# Stepwise changes to an antibody Fv directed at NPr

The target was phosphocarrier protein NPr from Proteus mirabilis.

Target sequence (residues cited without a prefix): MTQYRRVAIKNRLGMHARPAMKLFDLVNTFQSTVTLRNHEGVEAQADSVIAMLMLDSEQGSHIDIEASGCDEKEAIDAIIALFESGFDED

Starting Fv (heavy chain H: and light chain L:, each numbered sequentially): VH: QITLKESGPTLVKPTQTLTLTCTVSGFSLTSNHVNWIRQPPGKALEWLGVIVKNGNTVYNAAFMSRLTITKDNSKNQVVLTMNNMDPVDTATYYCARLIKINNRLVLDYWGQGTLVTVSS VL: DIQMTQSPSSLSASVGDRVTITCKASQDIYRYLAWYQQKPGKAPKLLIYDASTLHTGVPDRFSGSGYGTDFTFTISSLQPEDIATYFCQQYKGTRFTFGQGTKLEIK

Co-folded model of the target and the binder:
């Protein structure tokens, strides 16, 4: 019913504007709602770029990801792949 | 007590660069986030961008080519720089603190604003 | 980008009246909505966040409701000190956007 995954932030600059925008664009291709939670328990919906920027997450920290909806498995797999790629930056 | 105060020139000529400073008191820039918002006369407020506590920024796409927000944590200052000003950029400029309450984003304290007029 | 359309643009009412202002979002914004009061010559002040939750110190004559695209702000019994412009603000998407405001006047 709901998919949960934990990922590490791999890119050097962490969750700055570019990763937040990429994740926002990716999530918008799915019907599922996506929530991110940092190691301090701060949450952000992935449909708000400003909220995601406020996670303040750095390289090496973890993000908990929750996806819920009709395409939740496809959504979370795609999101994990994006984090695993380091958002195509160093 | 929490305050934000905008300062800078009130008159700018077309093509010049605007620099505004937001001086904050009652909270630390190392643990808080500050936005710039403007209101053209008779029009809706326009969000320009935010600088978050770790120094990262995100800007309104309509302005990002000419907009920079920086800060100096030790001076309690957040600085807006906007290049190539035009008469349509005439507006009251506000800085405002962004916080999260129960995982909801709010602008809880605003400066009083400063009117910037762009004209020859 | 998500457009906020606020109505009415101005409103005149008597002390004691019930006042209703609406904001309509161009897309589903869930509950990502706040209401602000801006008195003439003053900084905006947060009244309501999460569509319906009163901010600390805000009188209970103010209320908000709604979910998705249609949101309502209500003053249950208008007071003289409520002369102000009221506007909504949303934070879904890539930027904050604001309603154009409702100027409230006392008859």
């Amino acid at each position: 019913m709901t998919q949960y995954r934990r990922v590490a932030i791999k890119n050097r600059l962490g969750m700055h504007a570019r990763p937040a925008m990429k994740l926002f664009d990716l999530v918008n291709t799915f019907q599922s709602t996506v929530t991110l939670r940092n190691h301090e328990g701060v949450e952000a919906q992935a449909d708000s770029v400003i909220a995601m920027l406020m996670l303040d997450s750095e390289q090496g920290s973890h993000i908990d990801i929750e996806a819920s909806g009709c395409d939740e498995k496809e959504a979370i797999d795609a999101i994990i792949a994006l984090f695993e790629s380091g958002f195509d930056e160093d | 007590q929490i305050t934000l105060k905008e300062s800078g020139p009130t008159l700018v000529k077309p093509t010049q660069t605007l620099t505004l400073t937001c001086t904050v008191s009652g909270f630390s820039l190392t643990s808080n986030h500050v936005n710039w918002i403007r209101q053209p006369p008779g029009k809706a407020l326009e969000w320009l961008g935010v600088i978050v506590k770790n120094g990262n920024t995100v800007y309104n796409a309509a302005f990002m080519s000419r907009l920079t927000i920086t800060k100096d944590n030790s001076k309690n200052q957040v600085v807006l720089t906007m290049n190539n000003m035009d008469p349509v950029d005439t507006a009251t400029y506000y800085c405002a603190r962004l916080i999260k309450i129960n995982n909801r984003l709010v602008l809880d304290y605003w400066g009083q604003g400063t009117l910037v007029t762009v004209s020859s | 980008d998500i457009q906020m359309t606020q109505s009415p643009s101005s409103l005149s009412a008597s002390v004691g009246d019930r006042v209703t202002i609406t904001c309509k979002a161009s897309q589903d914004i869930y509950r990502y909505l706040a209401w602000y009061q801006q008195k003439p010559g003053k900084a905006p002040k947060l009244l309501i966040y999460d569509a319906s939750t009163l901010h600390t110190g805000v009188p209970d004559r103010f209320s908000g409701s709604g979910y998705g695209t249609d949101f309502t702000f209500t003053i249950s019994s208008l007071q003289p000190e409520d002369i102000a412009t009221y506007f909504c603000q949303q934070y879904k998407g890539t930027r904050f956007t604001f309603g154009q405001g409702t100027k409230l006047e006392i008859k």

All structures and outcomes below were predicted computationally, and none was verified by measurement.

## Step 1: H:V58L + L:G93Y

In the starting design, the first parent, H:V58 rested against A17 and L53, and L:G93 formed backbone-to-backbone hydrogen bonds with D47 and V49. After H:V58L + L:G93Y, the binder was predicted to bind more loosely, and both changes were dropped. The leucine lay against V49 and I50, while the tyrosine met F24 but lost the backbone bonds. That loss was a plausible cause, although neither change was tested alone.

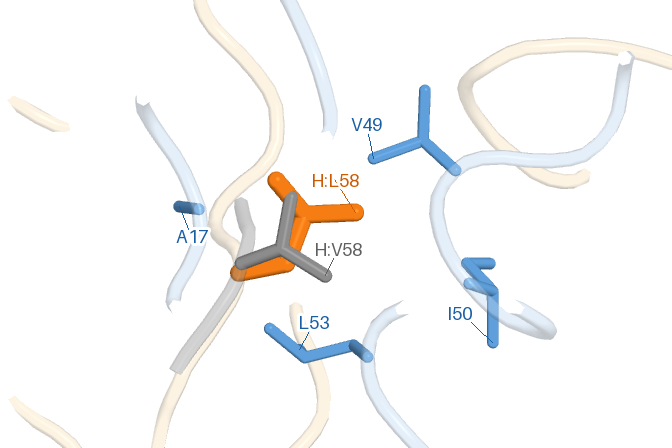
H:V58L, with the old side chain in gray, the new one in orange, and target residues A17, V49, I50 and L53 in blue. Only one of the repeated predictions is pictured each time, with dashes for its possible hydrogen bonds; the discussion ignores those that don't recur across predictions.

## Step 2: H:K53R + H:N103G

H:K53 lay against D56 in a salt bridge, and H:N103 grazed E43. H:K53R + H:N103G was expected to weaken binding, so the parent stayed. The arginine bridged both E40 and D56, the glycine made no steady contact, and M54 traded contact with H:K100 for H:V52. Glycine may have loosened CDR-H3 enough to outweigh the added salt bridge.

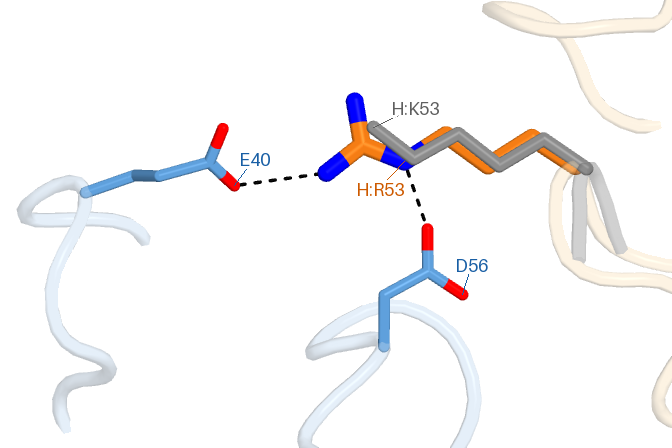
H:K53R with target residues E40 and D56.

## Step 3: L:T94I

L:T94 sat on a hydrophobic patch formed by M21, F24 and V49. With L:T94I, predicted affinity fell, and threonine was retained. Isoleucine kept F24 and V49 but lost M21, while L:Y32 let go of D47 and H:V58 of A17. Despite its suitable hydrophobicity, the larger side chain may have shifted the binder's seating.

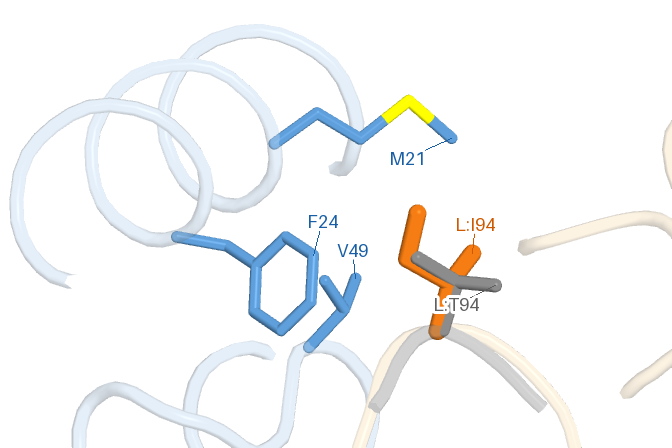
L:T94I beside target residues M21, F24 and V49.

## Step 4: H:K100Y + L:K92R

H:K100 hydrogen-bonded to the E43 backbone and touched M54, while L:K92 leaned on D47. The computed effect of H:K100Y + L:K92R on binding was strongly detrimental, and the pair was discarded. The binder could no longer be placed reliably on the target. A rigid ring may have fitted poorly where the flexible lysine had reached, but either change could have been responsible.

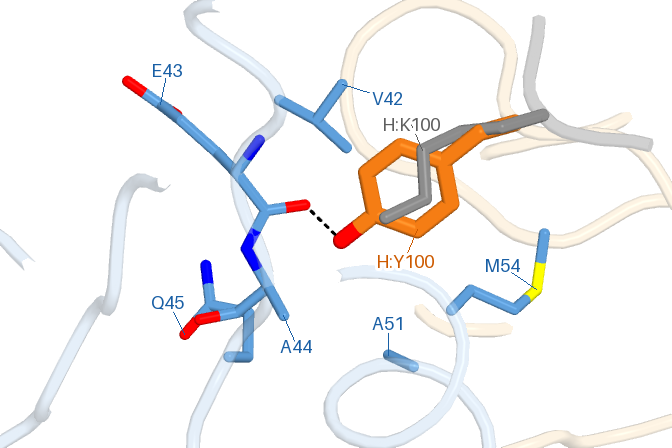
H:K100Y with target residues V42 to Q45, A51 and M54.

## Step 5: H:K53R + H:N56H

H:K53 paired with D56, and H:N56 contacted H16 and L53. Once H:K53R + H:N56H was introduced, the modelled interaction persisted at about the same strength, and the parent was kept. The arginine again added a salt bridge to E40. The histidine preserved the asparagine's contacts and hydrogen-bonded to the L13 backbone. These polar gains may only have repaid the cost of displacing water.

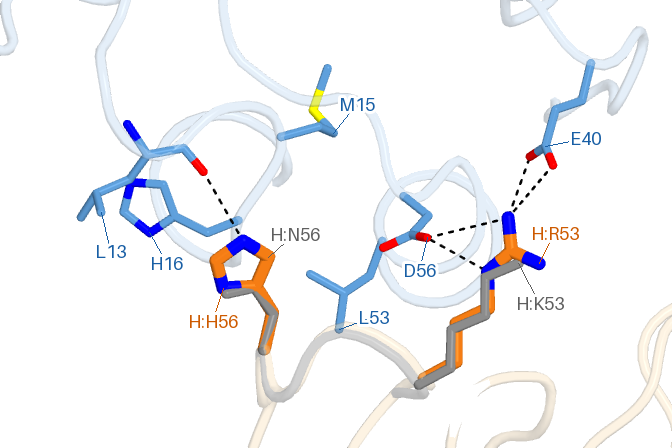
H:K53R + H:N56H with target residues L13, H16, E40, L53 and D56.

## Step 6: H:N103Y

H:N103 made only glancing contact with E43. Predicted binding after H:N103Y moved downward relative to the parent, and the change was dropped. The tyrosine settled against E43, and L:Y32 exchanged packing against Q45 for a hydrogen bond to it. These contacts did not explain the decline.

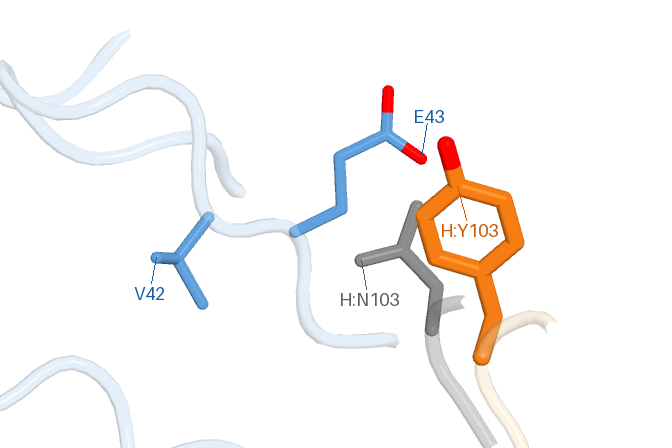
H:N103Y near target residues V42 and E43.

## Step 7: H:N54S + H:N103G

H:N54 touched and hydrogen-bonded to D56, while H:N103 brushed E43. After H:N54S + H:N103G, the binder was expected to hold the target more loosely, and neither change was kept. Serine still bonded to D56, but glycine had no stable partner, H:N56 lost L53 and H:K100 lost M54. Every variant replacing H:N103 had fared worse, suggesting that the asparagine supported the loop's shape.

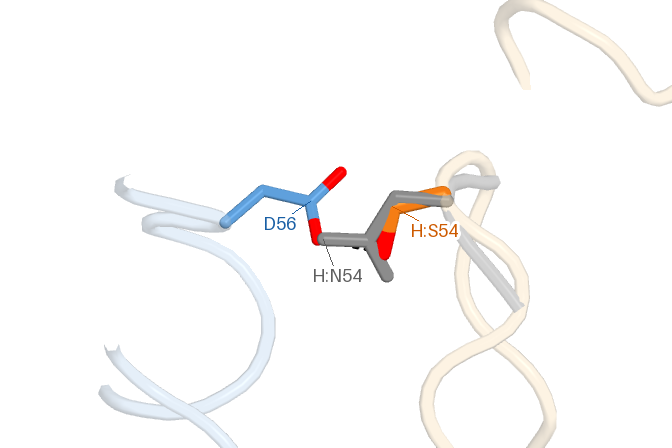
H:N54S with target residue D56.

## Step 8: H:N56R + L:T94I

H:N56 lay against H16 and L53, and L:T94 against M21, F24 and V49. H:N56R + L:T94I was predicted to weaken binding, leaving the parent in place. The arginine added packing with G14 and M15, hydrogen bonds to the L13 and S57 backbones, and a salt bridge to E58. The isoleucine again lost M21. Since L:T94I was unfavorable alone, it probably outweighed any benefit from the arginine.

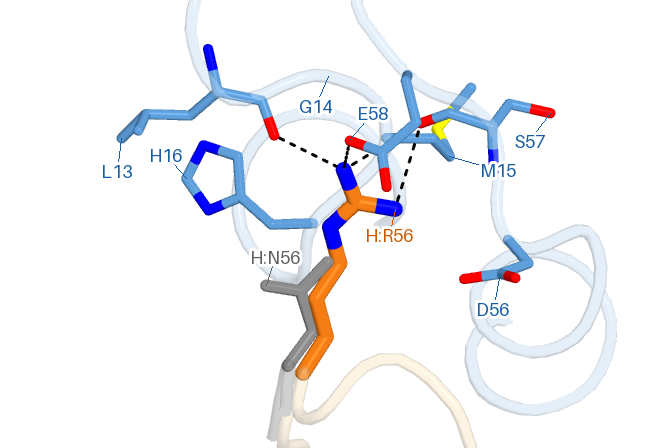
H:N56R with target residues L13 to H16 and D56 to E58.

## Step 9: H:H33V + L:K92H

H:H33 contacted M54, and L:K92 contacted D47. With H:H33V + L:K92H, computed affinity fell sharply, and the pair was rejected. Both new residues kept those partners, although H:N54 lost its hydrogen bond to D56 and H:K100 shifted its packing from M54 to E43. The contacts did not account for so large a drop. Removing positive charge beside D47 or bulk beside M54 may have contributed.

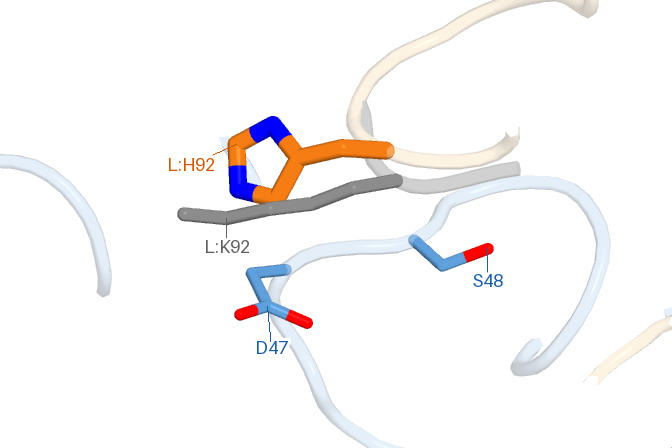
L:K92H with target residues D47 and S48.

## Step 10: H:S31D + H:V58A

H:S31 had no steady contact with the target, and H:V58 rested on A17 and L53. The predicted effect of H:S31D + H:V58A on binding was favorable, and this design became the parent. The aspartate also lacked a steady partner, the alanine only skimmed A17 and L53, and H:V52 gained contact with M54. A smaller side chain may have let CDR-H2 settle, but the contacts offered no clear explanation, and neither change could be credited alone.

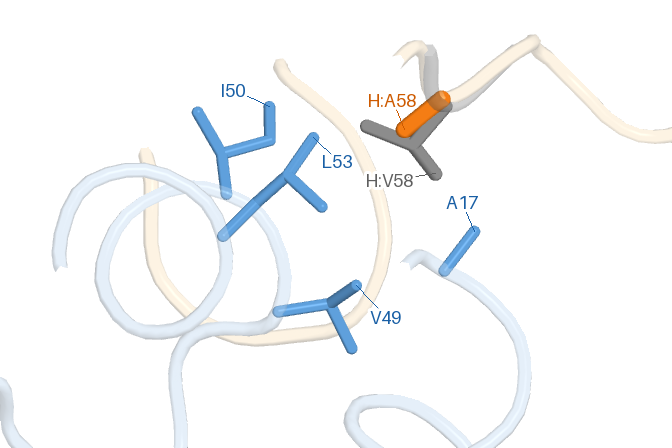
H:V58A with target residues A17, V49, I50 and L53.

## Step 11: H:N54H

In the new parent, H:N54 still touched and hydrogen-bonded to D56. Once H:N54H was introduced, the predicted interaction remained about as strong, and the change was not adopted. Histidine kept those contacts and added a backbone hydrogen bond to D56. Nearby, H:V52 and H:N56 engaged D56 and H:K53 bridged to E40, but H:K53 lost its packing against D56 and H:N103 lost a hydrogen bond to E43. Gains and losses apparently cancelled.

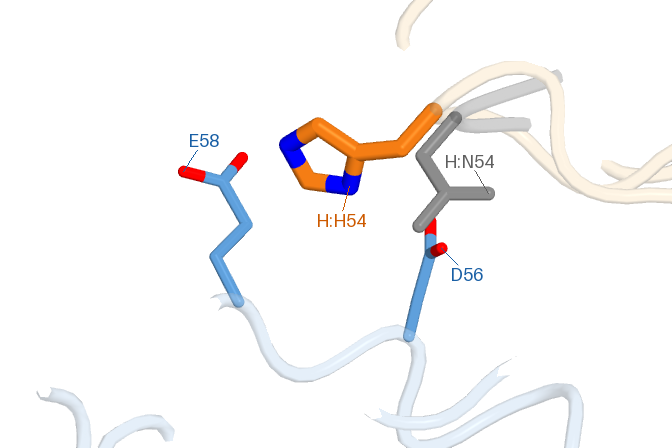
H:N54H with target residues D56 and E58.

## Step 12: H:N54K

The neutral H:N54 engaged only D56. Modelled binding after H:N54K moved slightly upward, and the change was carried forward. The lysine lay along D56 and E58, with a backbone hydrogen bond to the former and a salt bridge to the latter. H:V52 also reached D56, while H:K100 lost M54. A long, positively charged side chain probably suited this acidic loop.

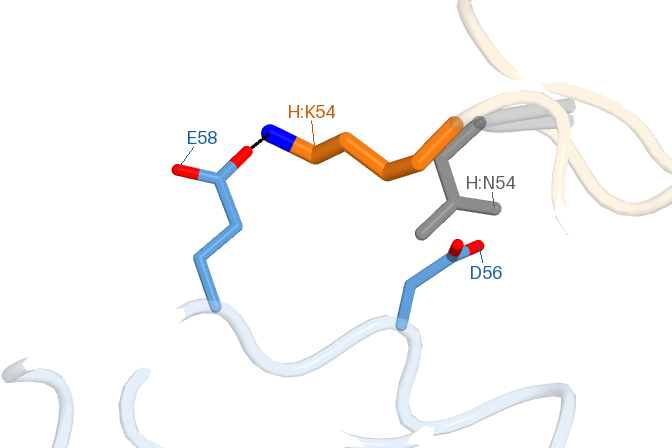
H:N54K with target residues D56 and E58.

## Step 13: L:Y30H + L:G93R

L:Y30 scarcely reached D47, whereas L:G93 bonded backbone to backbone with D47 and V49. After L:Y30H + L:G93R, the binder was predicted to bind far more loosely, and the parent stood. No dependable bound arrangement emerged. Together with step 1, this suggested that the close backbone approach left little room for a large side chain, although the glycine was never changed alone.

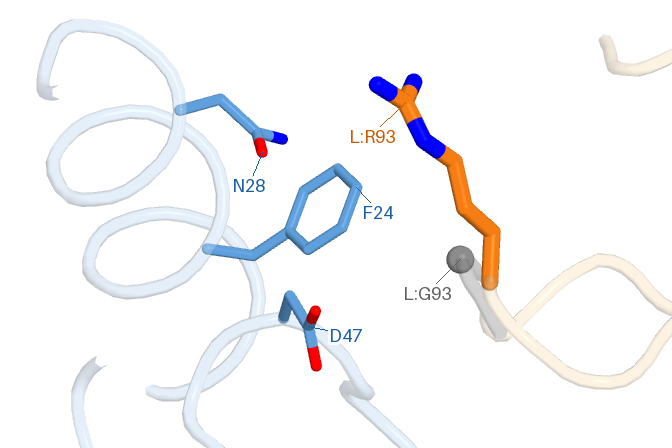
L:G93R with target residues F24, N28 and D47.

## Step 14: H:L105W

H:L105, in CDR-H3, nestled against the helical residues I50, A51 and M54. H:L105W was expected to weaken binding greatly, and leucine was retained. The complex was too uncertain for new contacts to be assigned. Tryptophan was probably too bulky for this closely fitted hydrophobic site.

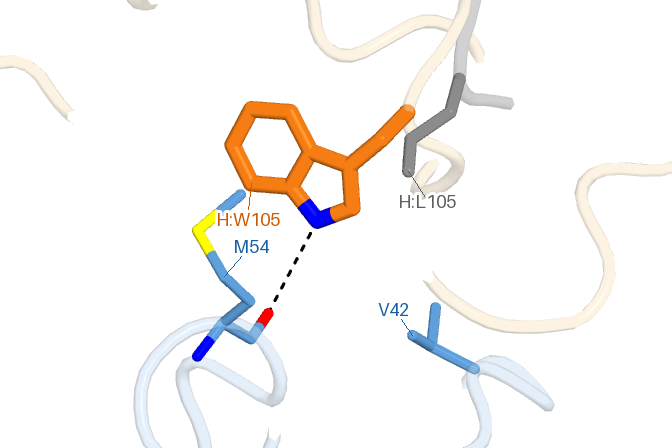
H:L105W, with the old binder laid onto the new pose, beside target residues V42 and M54.

## Step 15: H:K54R + H:A58L

H:K54 bonded to D56 and formed a salt bridge with E58, while H:A58 just brushed L53. With H:K54R + H:A58L, predicted affinity rose, and both changes entered the parent. The arginine still lay along both acids, but moved the salt bridge to D56 and added hydrogen bonds to the D56 and S57 backbones. The leucine covered V49 and I50, and H:K100 regained M54.

Arginine's broader hydrogen bonding, leucine's hydrophobic packing or both could have helped. The same leucine contacts had appeared in step 1, pointing to L:G93Y as the likelier cause of that decline.

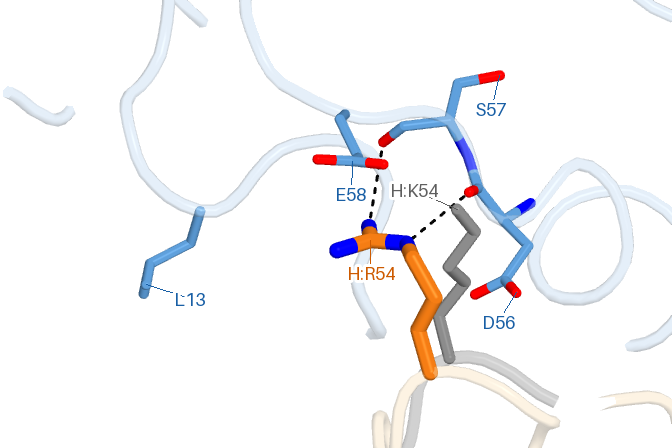
H:K54R with target residues L13, D56, S57 and E58.

## Step 16: L:R95M

L:R95 made marginal contact with I50. The computed effect of L:R95M on binding was essentially neutral, so arginine stayed. Methionine was equally peripheral to I50, suggesting that this side chain contributed little to the interface.

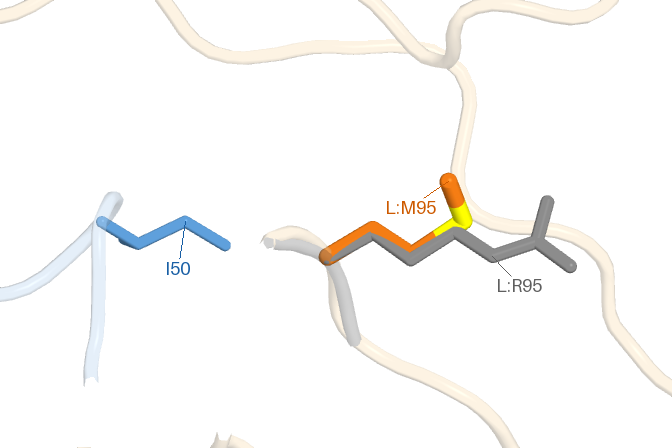
L:R95M with target residue I50.

## Step 17: L:F96M

L:F96 rested against I50. Once L:F96M was introduced, the predicted strength of the interaction was about the same, and the parent was kept. Methionine maintained the I50 contact, so a hydrophobic side chain seemed sufficient without an aromatic ring.

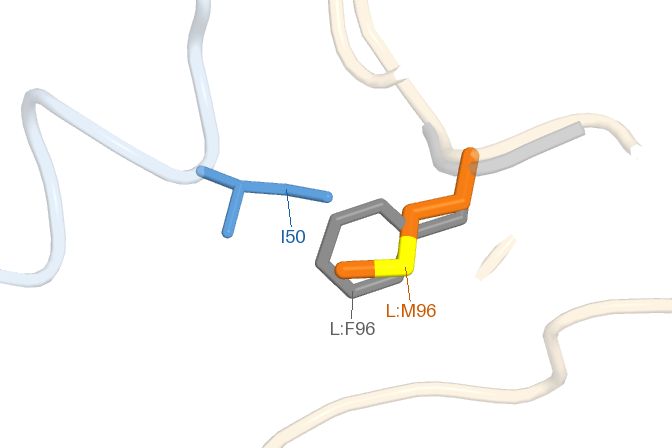
L:F96M with target residue I50.

## Final design

The best design came from step 15. It differed from the start by H:S31D + H:N54R + H:V58L and was predicted to bind far better.

Final sequence: VH: QITLKESGPTLVKPTQTLTLTCTVSGFSLTDNHVNWIRQPPGKALEWLGVIVKRGNTLYNAAFMSRLTITKDNSKNQVVLTMNNMDPVDTATYYCARLIKINNRLVLDYWGQGTLVTVSS VL: DIQMTQSPSSLSASVGDRVTITCKASQDIYRYLAWYQQKPGKAPKLLIYDASTLHTGVPDRFSGSGYGTDFTFTISSLQPEDIATYFCQQYKGTRFTFGQGTKLEIK

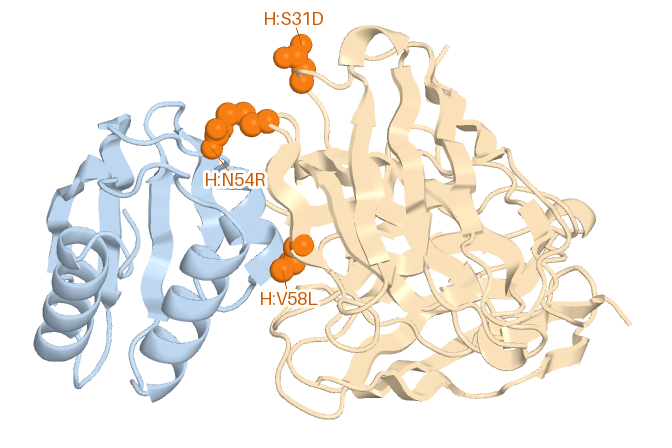
The whole final complex, with the target in pale blue, the binder in pale orange and the side chains that differ from the start as orange spheres.

## What the predictions favor against NPr

The predictions favored close, mostly hydrophobic packing over the target helix from V49 to M54. H:L105, H:L98, H:W47, H:V52, H:H33, H:L58 and L:F96 supplied it. Leucine was much preferred to tryptophan at H:105, methionine was tolerated at L:96, and both alanine and leucine at H:58 appeared in improved pairs.

At the acidic loop carrying D56 and E58, they favored a long, positively charged side chain at H:54. Lysine helped slightly alone, and arginine featured in the best design, beside H:K53 paired with E40. Extra polar contacts from H:53 and H:56 brought no evident gain.

Elsewhere, they favored keeping glycine at L:93 for backbone pairing with D47 and V49, compact threonine at L:94, and asparagine at H:103 near E43. H:H33, H:K100 and L:K92 were also safer left alone, although that evidence came only from paired changes. The main thing to avoid was added bulk where the fit was already close, notably at L:93, L:94 and H:105.